# A nanobody against a LIM zinc-binding domain-containing protein

An arginine on a helix marked one edge of this site, adding a positive charge to a surface of small and hydrophobic side chains flanked by histidines. The target was a LIM zinc-binding domain-containing protein from an Acidobacteriota bacterium, possibly just one domain of it. Every structure and binding effect described here came from computation rather than experiment.

Target sequence: MSGLPSRARVAEALTRGRFVAQKEFPEYVYSPSGSLVMRCPACKEMSLGDAIDVFVHRHCGTCIRCGHELEPVTLATR

Starting nanobody, numbered sequentially along the chain: QVQLVESGGGLVQPGRSLRLSCAASGYKLKDYATAWYRQAPGKQRELVASIFGDDYTNYADSVKGRFTISRDNGKNTVYLQMNSLKPEDTAVYYCNVAFSDYWGQGTQVTVSS

In silico complex, binder last:
């Protein structure tokens, strides 16, 4: 249950060329600096990720504590 | 040192085919999304096709059924097979690491009736 936006939705954002992640994918939680808030699904540790890396390239990263793949936090799941 | 080099453009008659290549270095294509854009004189750059690291593909409506994007991970190259070419496909074609500053130099495709 990664919670990533669909590939079709990302592909649609590509038609606009430039995007601000908060405008294209407003249902996610961002830090004040604009980084994407990530969470380990196992141990619940929070961290920050780059929205392009996560949403476009699917590079979510792994939890440094337990090694599980991180997932983005949504407003619905915070 | 990410580099993208497009090739395969040229002058062709309508109805013919061309295959464009985007040779990538400095990163692995299987780990990133790649997009083809095109820009005709006096027009805005438009998305043509994209391929994600897991091989999910997407196409602009104007090229669906005629163009196919594909990838060869061993050669680290993305291809755009363009069939049934029309004069409206005339443009400079660019490949791009999606939402990045990394672009190729472009390759000219001219379809002359």
């Amino acid at each position: 249950m990664s919670g990533l936006p669909s590939r079709a939705r990302v592909a649609e954002a590509l038609t606009r060329g430039r995007f601000v992640a908060q405008k294209e994918f407003p249902e996610y939680v961002y830090s004040p600096s604009g980084s994407l808030v990530m969470r380990c699904p196992a141990c619940k540790e929070m961290s920050l990720g780059d929205a392009i890396d996560v949403f476009v390239h699917r590079h979510c990263g792994t939890c440094i504590r337990c090694g599980h793949e991180l997932e983005p936090v949504t407003l619905a799941t915070r | 040192q990410v580099q993208l080099v497009e090739s395969g453009g040229g002058l062709v008659q309508p109805g013919r085919s061309l295959r464009l290549s985007c040779a990538a270095s400095g990163y692995k294509l299987k780990d990133y999304a790649t997009a083809w854009y095109r820009q005709a004189p006096g027009k805005q750059r438009e998305l043509v096709a994209s391929i994600f690291g897991d091989d999910y593909t997407n196409y602009a409506d104007s090229v669906k059924g005629r163009f196919t994007i594909s990838r060869d991970n061993g050669k680290n190259t993305v291809y755009l097979q363009m069939n049934s070419l029309k004069p409206e496909d005339t443009a400079v074609y660019y490949c791009n690491v999606a939402f990045s500053d990394y672009w190729g130099q472009g390759t000219q495709v001219t379809v002359s009736s």

In the starting model, the binder's CDR2 residues F52, D54 and Y56 surrounded that arginine, R7, while N58 touched target A11. CDR1 ran past target H57 and H59, and F99 in CDR3 covered a hydrophobic patch. From the framework, Y37 hydrogen-bonded to the backbone of target L14, and L47 lay against target L14 and T15. Each candidate was built on, and compared with, the best design so far: the incumbent.

## A33->T and T34->H

With A33->T and T34->H in CDR1, predicted binding improved over the starting design. T33 kept alanine's backbone hydrogen bond to target H57, and added both a hydrogen bond to the backbone of target V56 and packing against that valine. Threonine's hydroxyl and methyl suit such a mixed job. Binder Y56 also picked up target A8.

Position 34 made no steady target contact before or after. T33 was therefore the likelier contributor, although the pair was never separated. Both were carried forward.

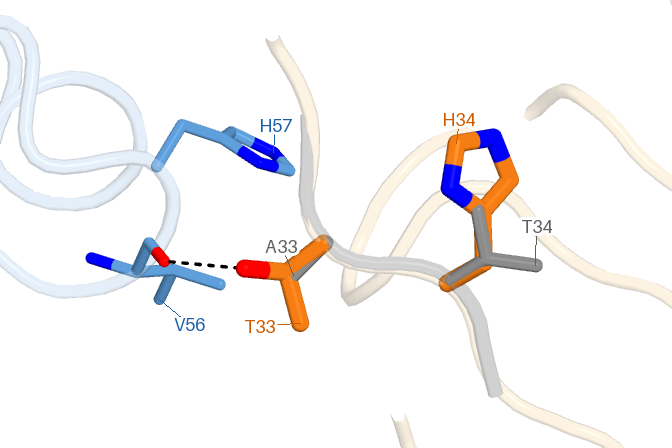
A33->T and T34->H near target V56 and H57, with old side chains gray, new ones orange and target residues blue. Here and below, any dashes link polar atoms that lie close in one sampled model; the description keeps to bonds found in a majority of the models.

## F99->A

The computed effect of F99->A on binding was positive. The CDR3 phenylalanine had touched target A13, L14, G17, F19, I52 and V56, and alanine kept only the last three. However, binder A98 now reached target L14, and binder F52 reached target R58. I would infer that the ring had been slightly too bulky, and that removing it let its neighbors settle closer. A99 joined the incumbent.

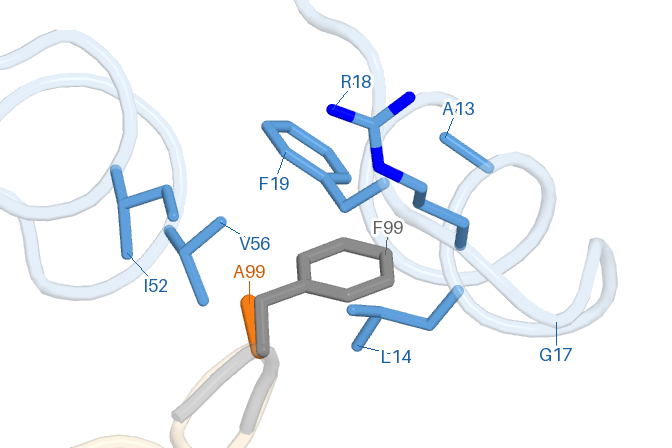
F99->A among target L14, F19, I52 and V56.

## F52->Y and D54->E

F52->Y with D54->E likely disfavored complex formation, and strongly. Binder F52 had rested against target R7, V10 and R58, while D54 formed a salt bridge with R7. The candidate had no reliable placement, so there were no new contacts to inspect. Both substitutions look conservative, but an added hydroxyl needs room and a partner, and a longer acid shifts the charge. Either could have been responsible.

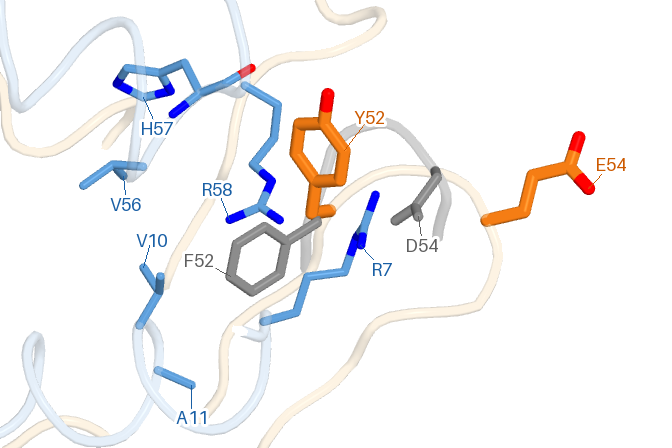
F52->Y and D54->E overlaid on the incumbent's pose, near target R7, V10 and R58.

## A98->M and A99->Y

With A98->M and A99->Y, predicted binding deteriorated sharply versus the incumbent. These CDR3 alanines had fitted against target L14, F19, I52 and V56, with the backbone of A98 hydrogen-bonded to target H57. No trustworthy complex emerged with the larger residues. Crowding seemed plausible, given the earlier gain from trimming position 99.

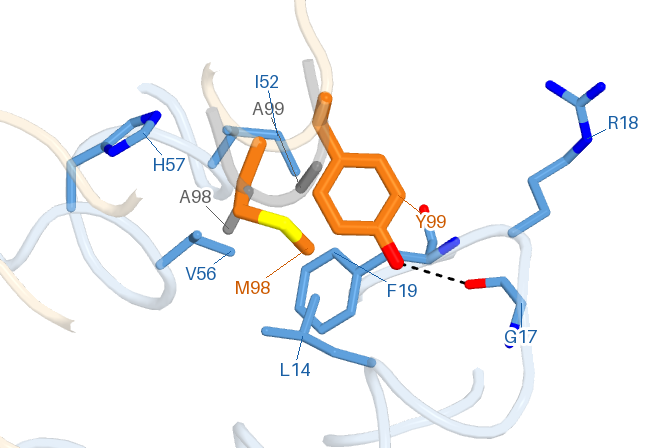
A98->M and A99->Y near target L14, F19, I52 and V56.

## T33->Y and D54->N

The modelled effect of T33->Y and D54->N on binding was strongly negative. Tyrosine could hardly reproduce threonine's short-range fit against target V56, and asparagine lacked the charge to pair with target R7. Two separate contacts were thus at risk, and the uncertain model could not show which mattered more.

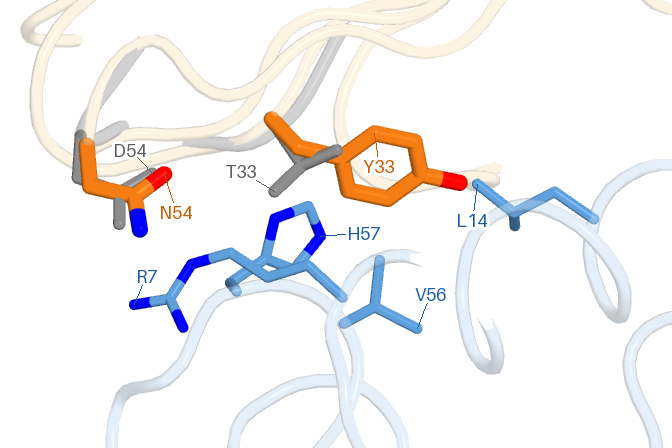
T33->Y and D54->N overlaid on the incumbent's pose, near target R7, V56 and H57.

## S50->T and Y56->R

S50->T with Y56->R likely weighed heavily against complex formation. In CDR2, S50 had only grazed target A11, whereas Y56 lay against target R7 and A8. The candidate found no convincing position. Putting one arginine beside another may have caused repulsion, though the added methyl at 50 could also have been in the way.

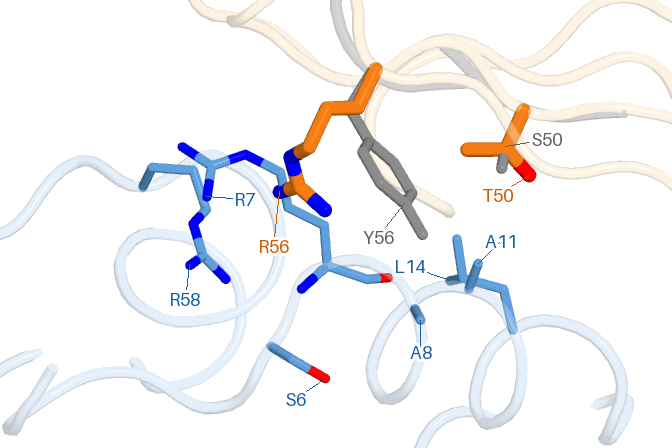
S50->T and Y56->R overlaid on the incumbent's pose, near target R7, A8 and A11.

## T33->H and A98->T

With T33->H and A98->T, predicted binding fell far below the incumbent's, and the arrangement became unreliable. Both original residues had made backbone hydrogen bonds to target H57. Where the main chains approach that closely, a ring at 33 or a branch at 98 may be hard to accommodate.

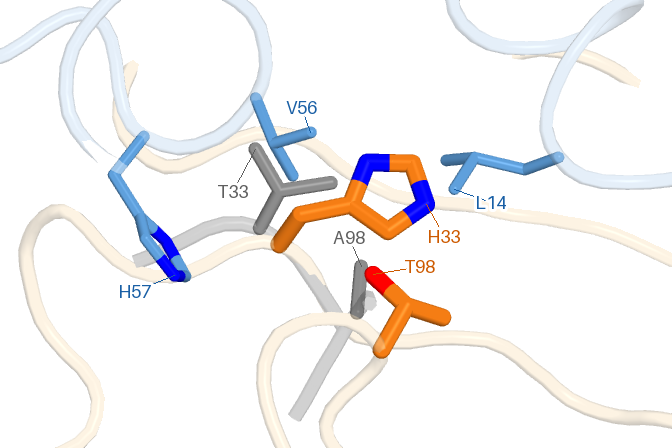
T33->H and A98->T near target L14, V56 and H57.

## F52->L and A98->L

The computed effect of F52->L and A98->L on binding was severely negative, with no dependable complex. Leucine kept both positions hydrophobic, but it removed the flat ring beside target R7 and R58 and added bulk beside target L14. Shape apparently mattered at one or both positions.

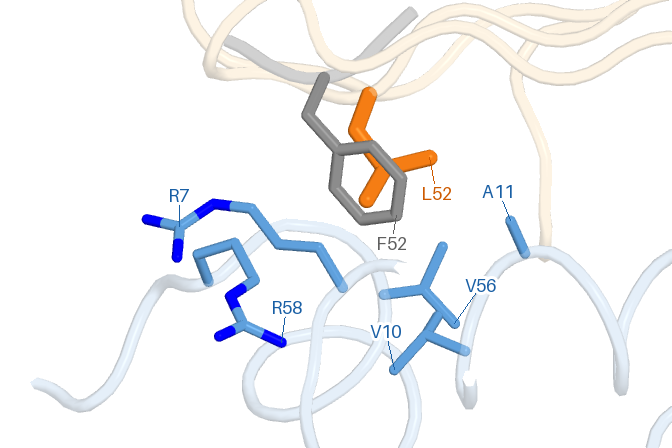
F52->L near target R7, V10 and R58.

## Y32->G and F52->L

Y32->G with F52->L likely made complex formation much less favorable. Binder Y32 had leaned against target H57 and H59, and glycine removed that surface while probably loosening CDR1. The model gave no firm placement. Leucine at 52 had now appeared in two poor candidates, which was suggestive, but it was never tested alone.

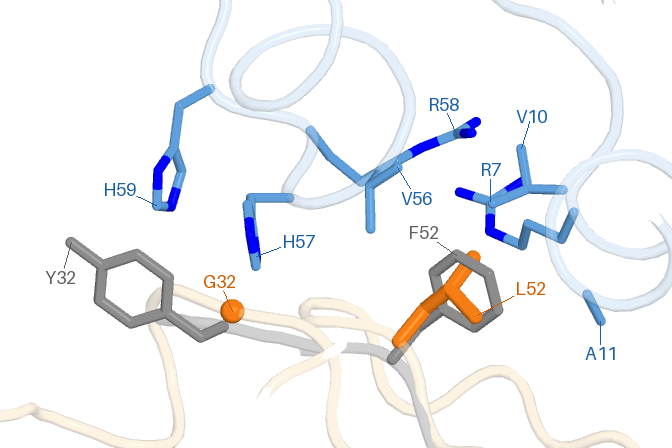
Y32->G and F52->L near target R7, V10, H57 and H59.

## D54->S

With D54->S alone, predicted binding deteriorated greatly, and the nanobody lost its well-defined position. Serine can form hydrogen bonds, but it cannot replace aspartate's salt bridge to target R7. Together with the glutamate and asparagine candidates, this suggested a need for a negative charge, perhaps at just aspartate's reach.

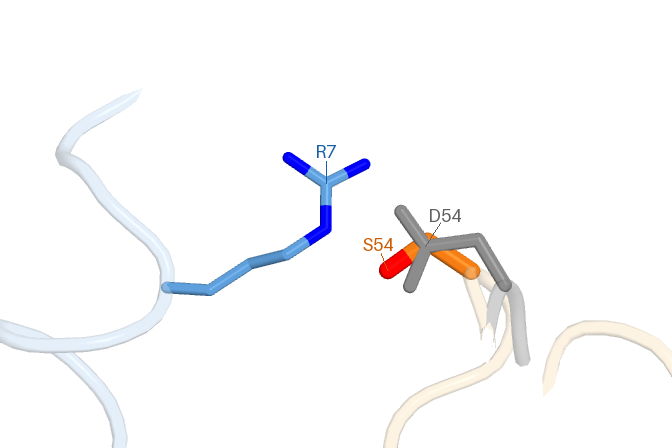
D54->S overlaid on the incumbent's pose, beside target R7.

## K28->T and L29->V

The modelled effect of K28->T and L29->V on binding was positive. Neither CDR1 position touched the target steadily before or after, so the contacts did not explain the gain. An indirect effect on loop shape was possible. Both substitutions entered the incumbent.

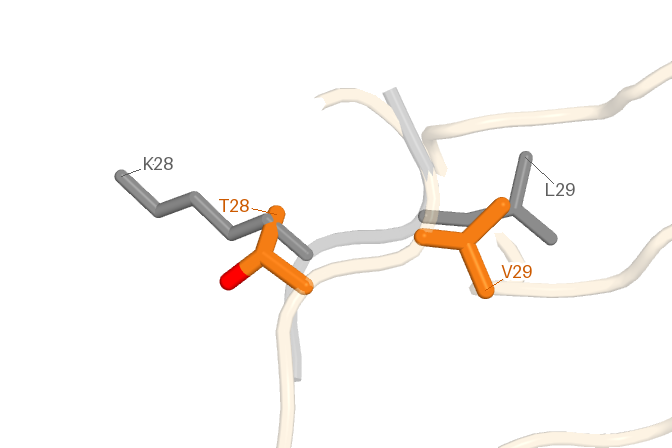
K28->T and L29->V, with no target residue close enough to be drawn.

## D31->L

D31->L likely left complex formation about unchanged. This CDR1 residue hydrogen-bonded to target H59 through its backbone, and leucine preserved that bond. Swapping an acid for a hydrocarbon with so little effect suggested that the side chain contributed little. The incumbent kept D31.

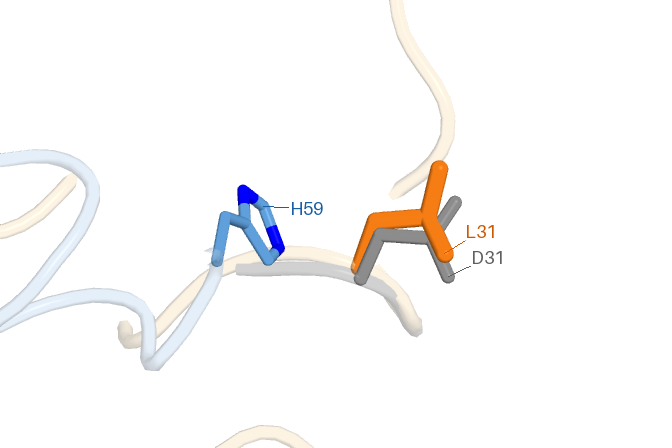
D31->L beside target H59.

## D31->T and F52->N

With D31->T and F52->N, predicted binding dropped steeply, leaving no credible arrangement. Asparagine offered a small polar group where the ring had covered target R7, V10 and R58. Since position 31 had tolerated leucine, I suspected 52, although threonine at 31 was not tested separately.

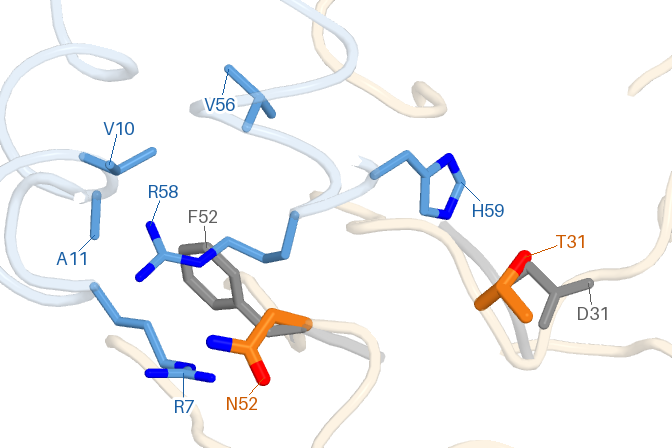
D31->T and F52->N overlaid on the incumbent's pose, near target R7, V10, R58 and H59.

## D31->S and S50->W

The computed effect of D31->S and S50->W on binding was strongly negative, and the placement was uncertain. Serine at 31 could in principle have kept the backbone bond to target H59. The likelier problem was tryptophan: the light contact between binder S50 and target A11 need not have meant room for a double ring.

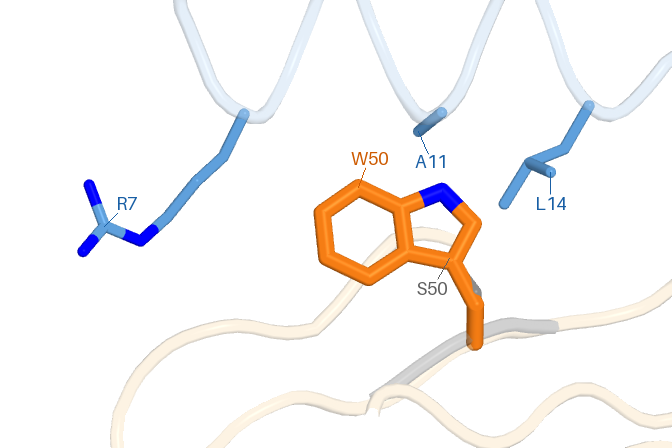
D31->S and S50->W, showing position 50 overlaid on the incumbent's pose near target R7, A11 and L14.

## D54->S with T28 and V29 in place

D54->S, repeated on the updated incumbent, likely disfavored complex formation by a wide margin. Again no reliable complex formed. Whatever the CDR1 substitutions had contributed, it did not appear to offset losing the charge opposite target R7.

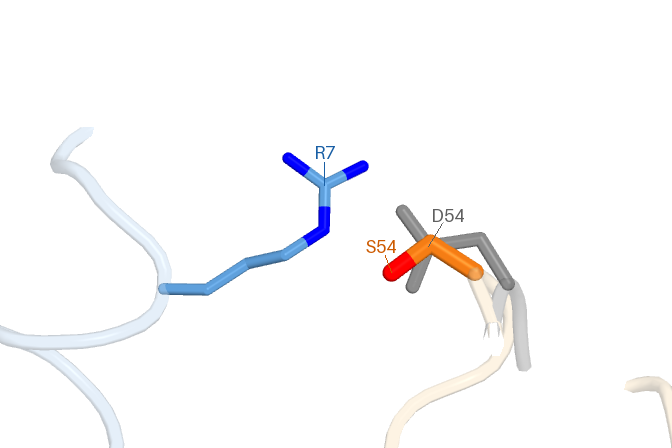
D54->S overlaid on the incumbent's pose, next to target R7.

## T33->K and A98->N

With T33->K and A98->N, predicted binding was far weaker than the incumbent's, with no settled position. A long, charged lysine replaced the compact threonine at target V56, and a polar amide replaced the methyl against target L14. Both looked ill suited to close hydrophobic neighbors, but their effects could not be separated.

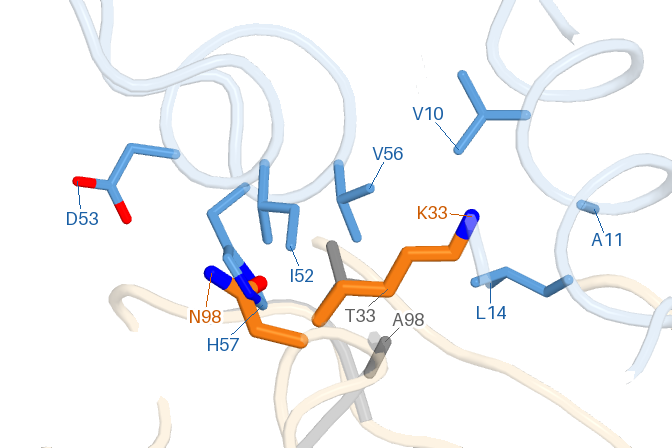
T33->K and A98->N overlaid on the incumbent's pose, near target L14, V56 and H57.

## D31->Q

The modelled effect of D31->Q on binding was essentially neutral. Like leucine, glutamine kept the backbone hydrogen bond to target H59, again pointing to a main-chain role. The incumbent was retained.

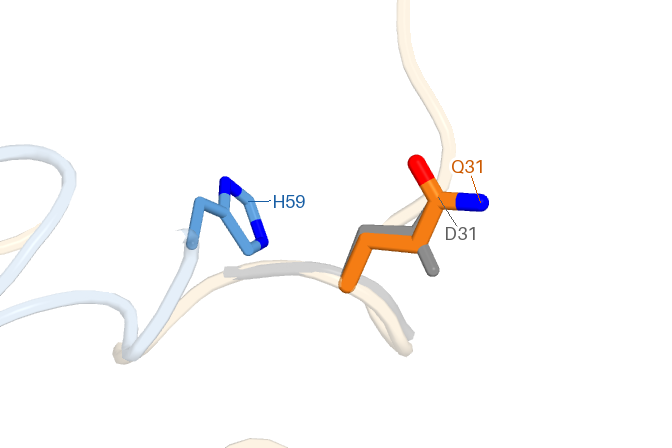
D31->Q beside target H59.

## K28->T, L29->V, A33->T, T34->H and F99->A together

The best design combined these five substitutions. Its predicted binding was far better than that of the starting nanobody, and its interface was modelled with confidence.

Final sequence: QVQLVESGGGLVQPGRSLRLSCAASGYTVKDYTHAWYRQAPGKQRELVASIFGDDYTNYADSVKGRFTISRDNGKNTVYLQMNSLKPEDTAVYYCNVAASDYWGQGTQVTVSS

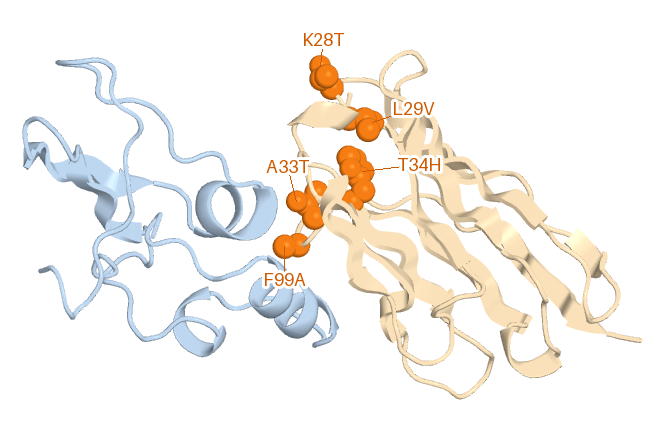
The final complex, with the target pale blue, the binder pale orange and side chains that differ from the start as orange spheres.

Around target R7, the predictions favored aspartate at binder position 54, flanked by aromatic F52 and Y56. Along target V56 to H59, they favored a compact threonine at 33, the Y32 ring, and backbone hydrogen bonds from 31, 33 and 98. Position 31 tolerated leucine and glutamine without gain. The hydrophobic patch of target L14, F19, I52 and V56 suited alanines at binder 98 and 99, while binder Y37, L47 and N58 remained against the helix, untested.

The clearest things to avoid were serine in place of D54 and a return to phenylalanine at 99. Paired substitutions also argued, less directly, against larger residues at 33, 50 and 98, and against replacing the rings at 32, 52 and 56. Overall, the predictions favored aromatics and an acid around the arginine, with small side chains where the two proteins came closest.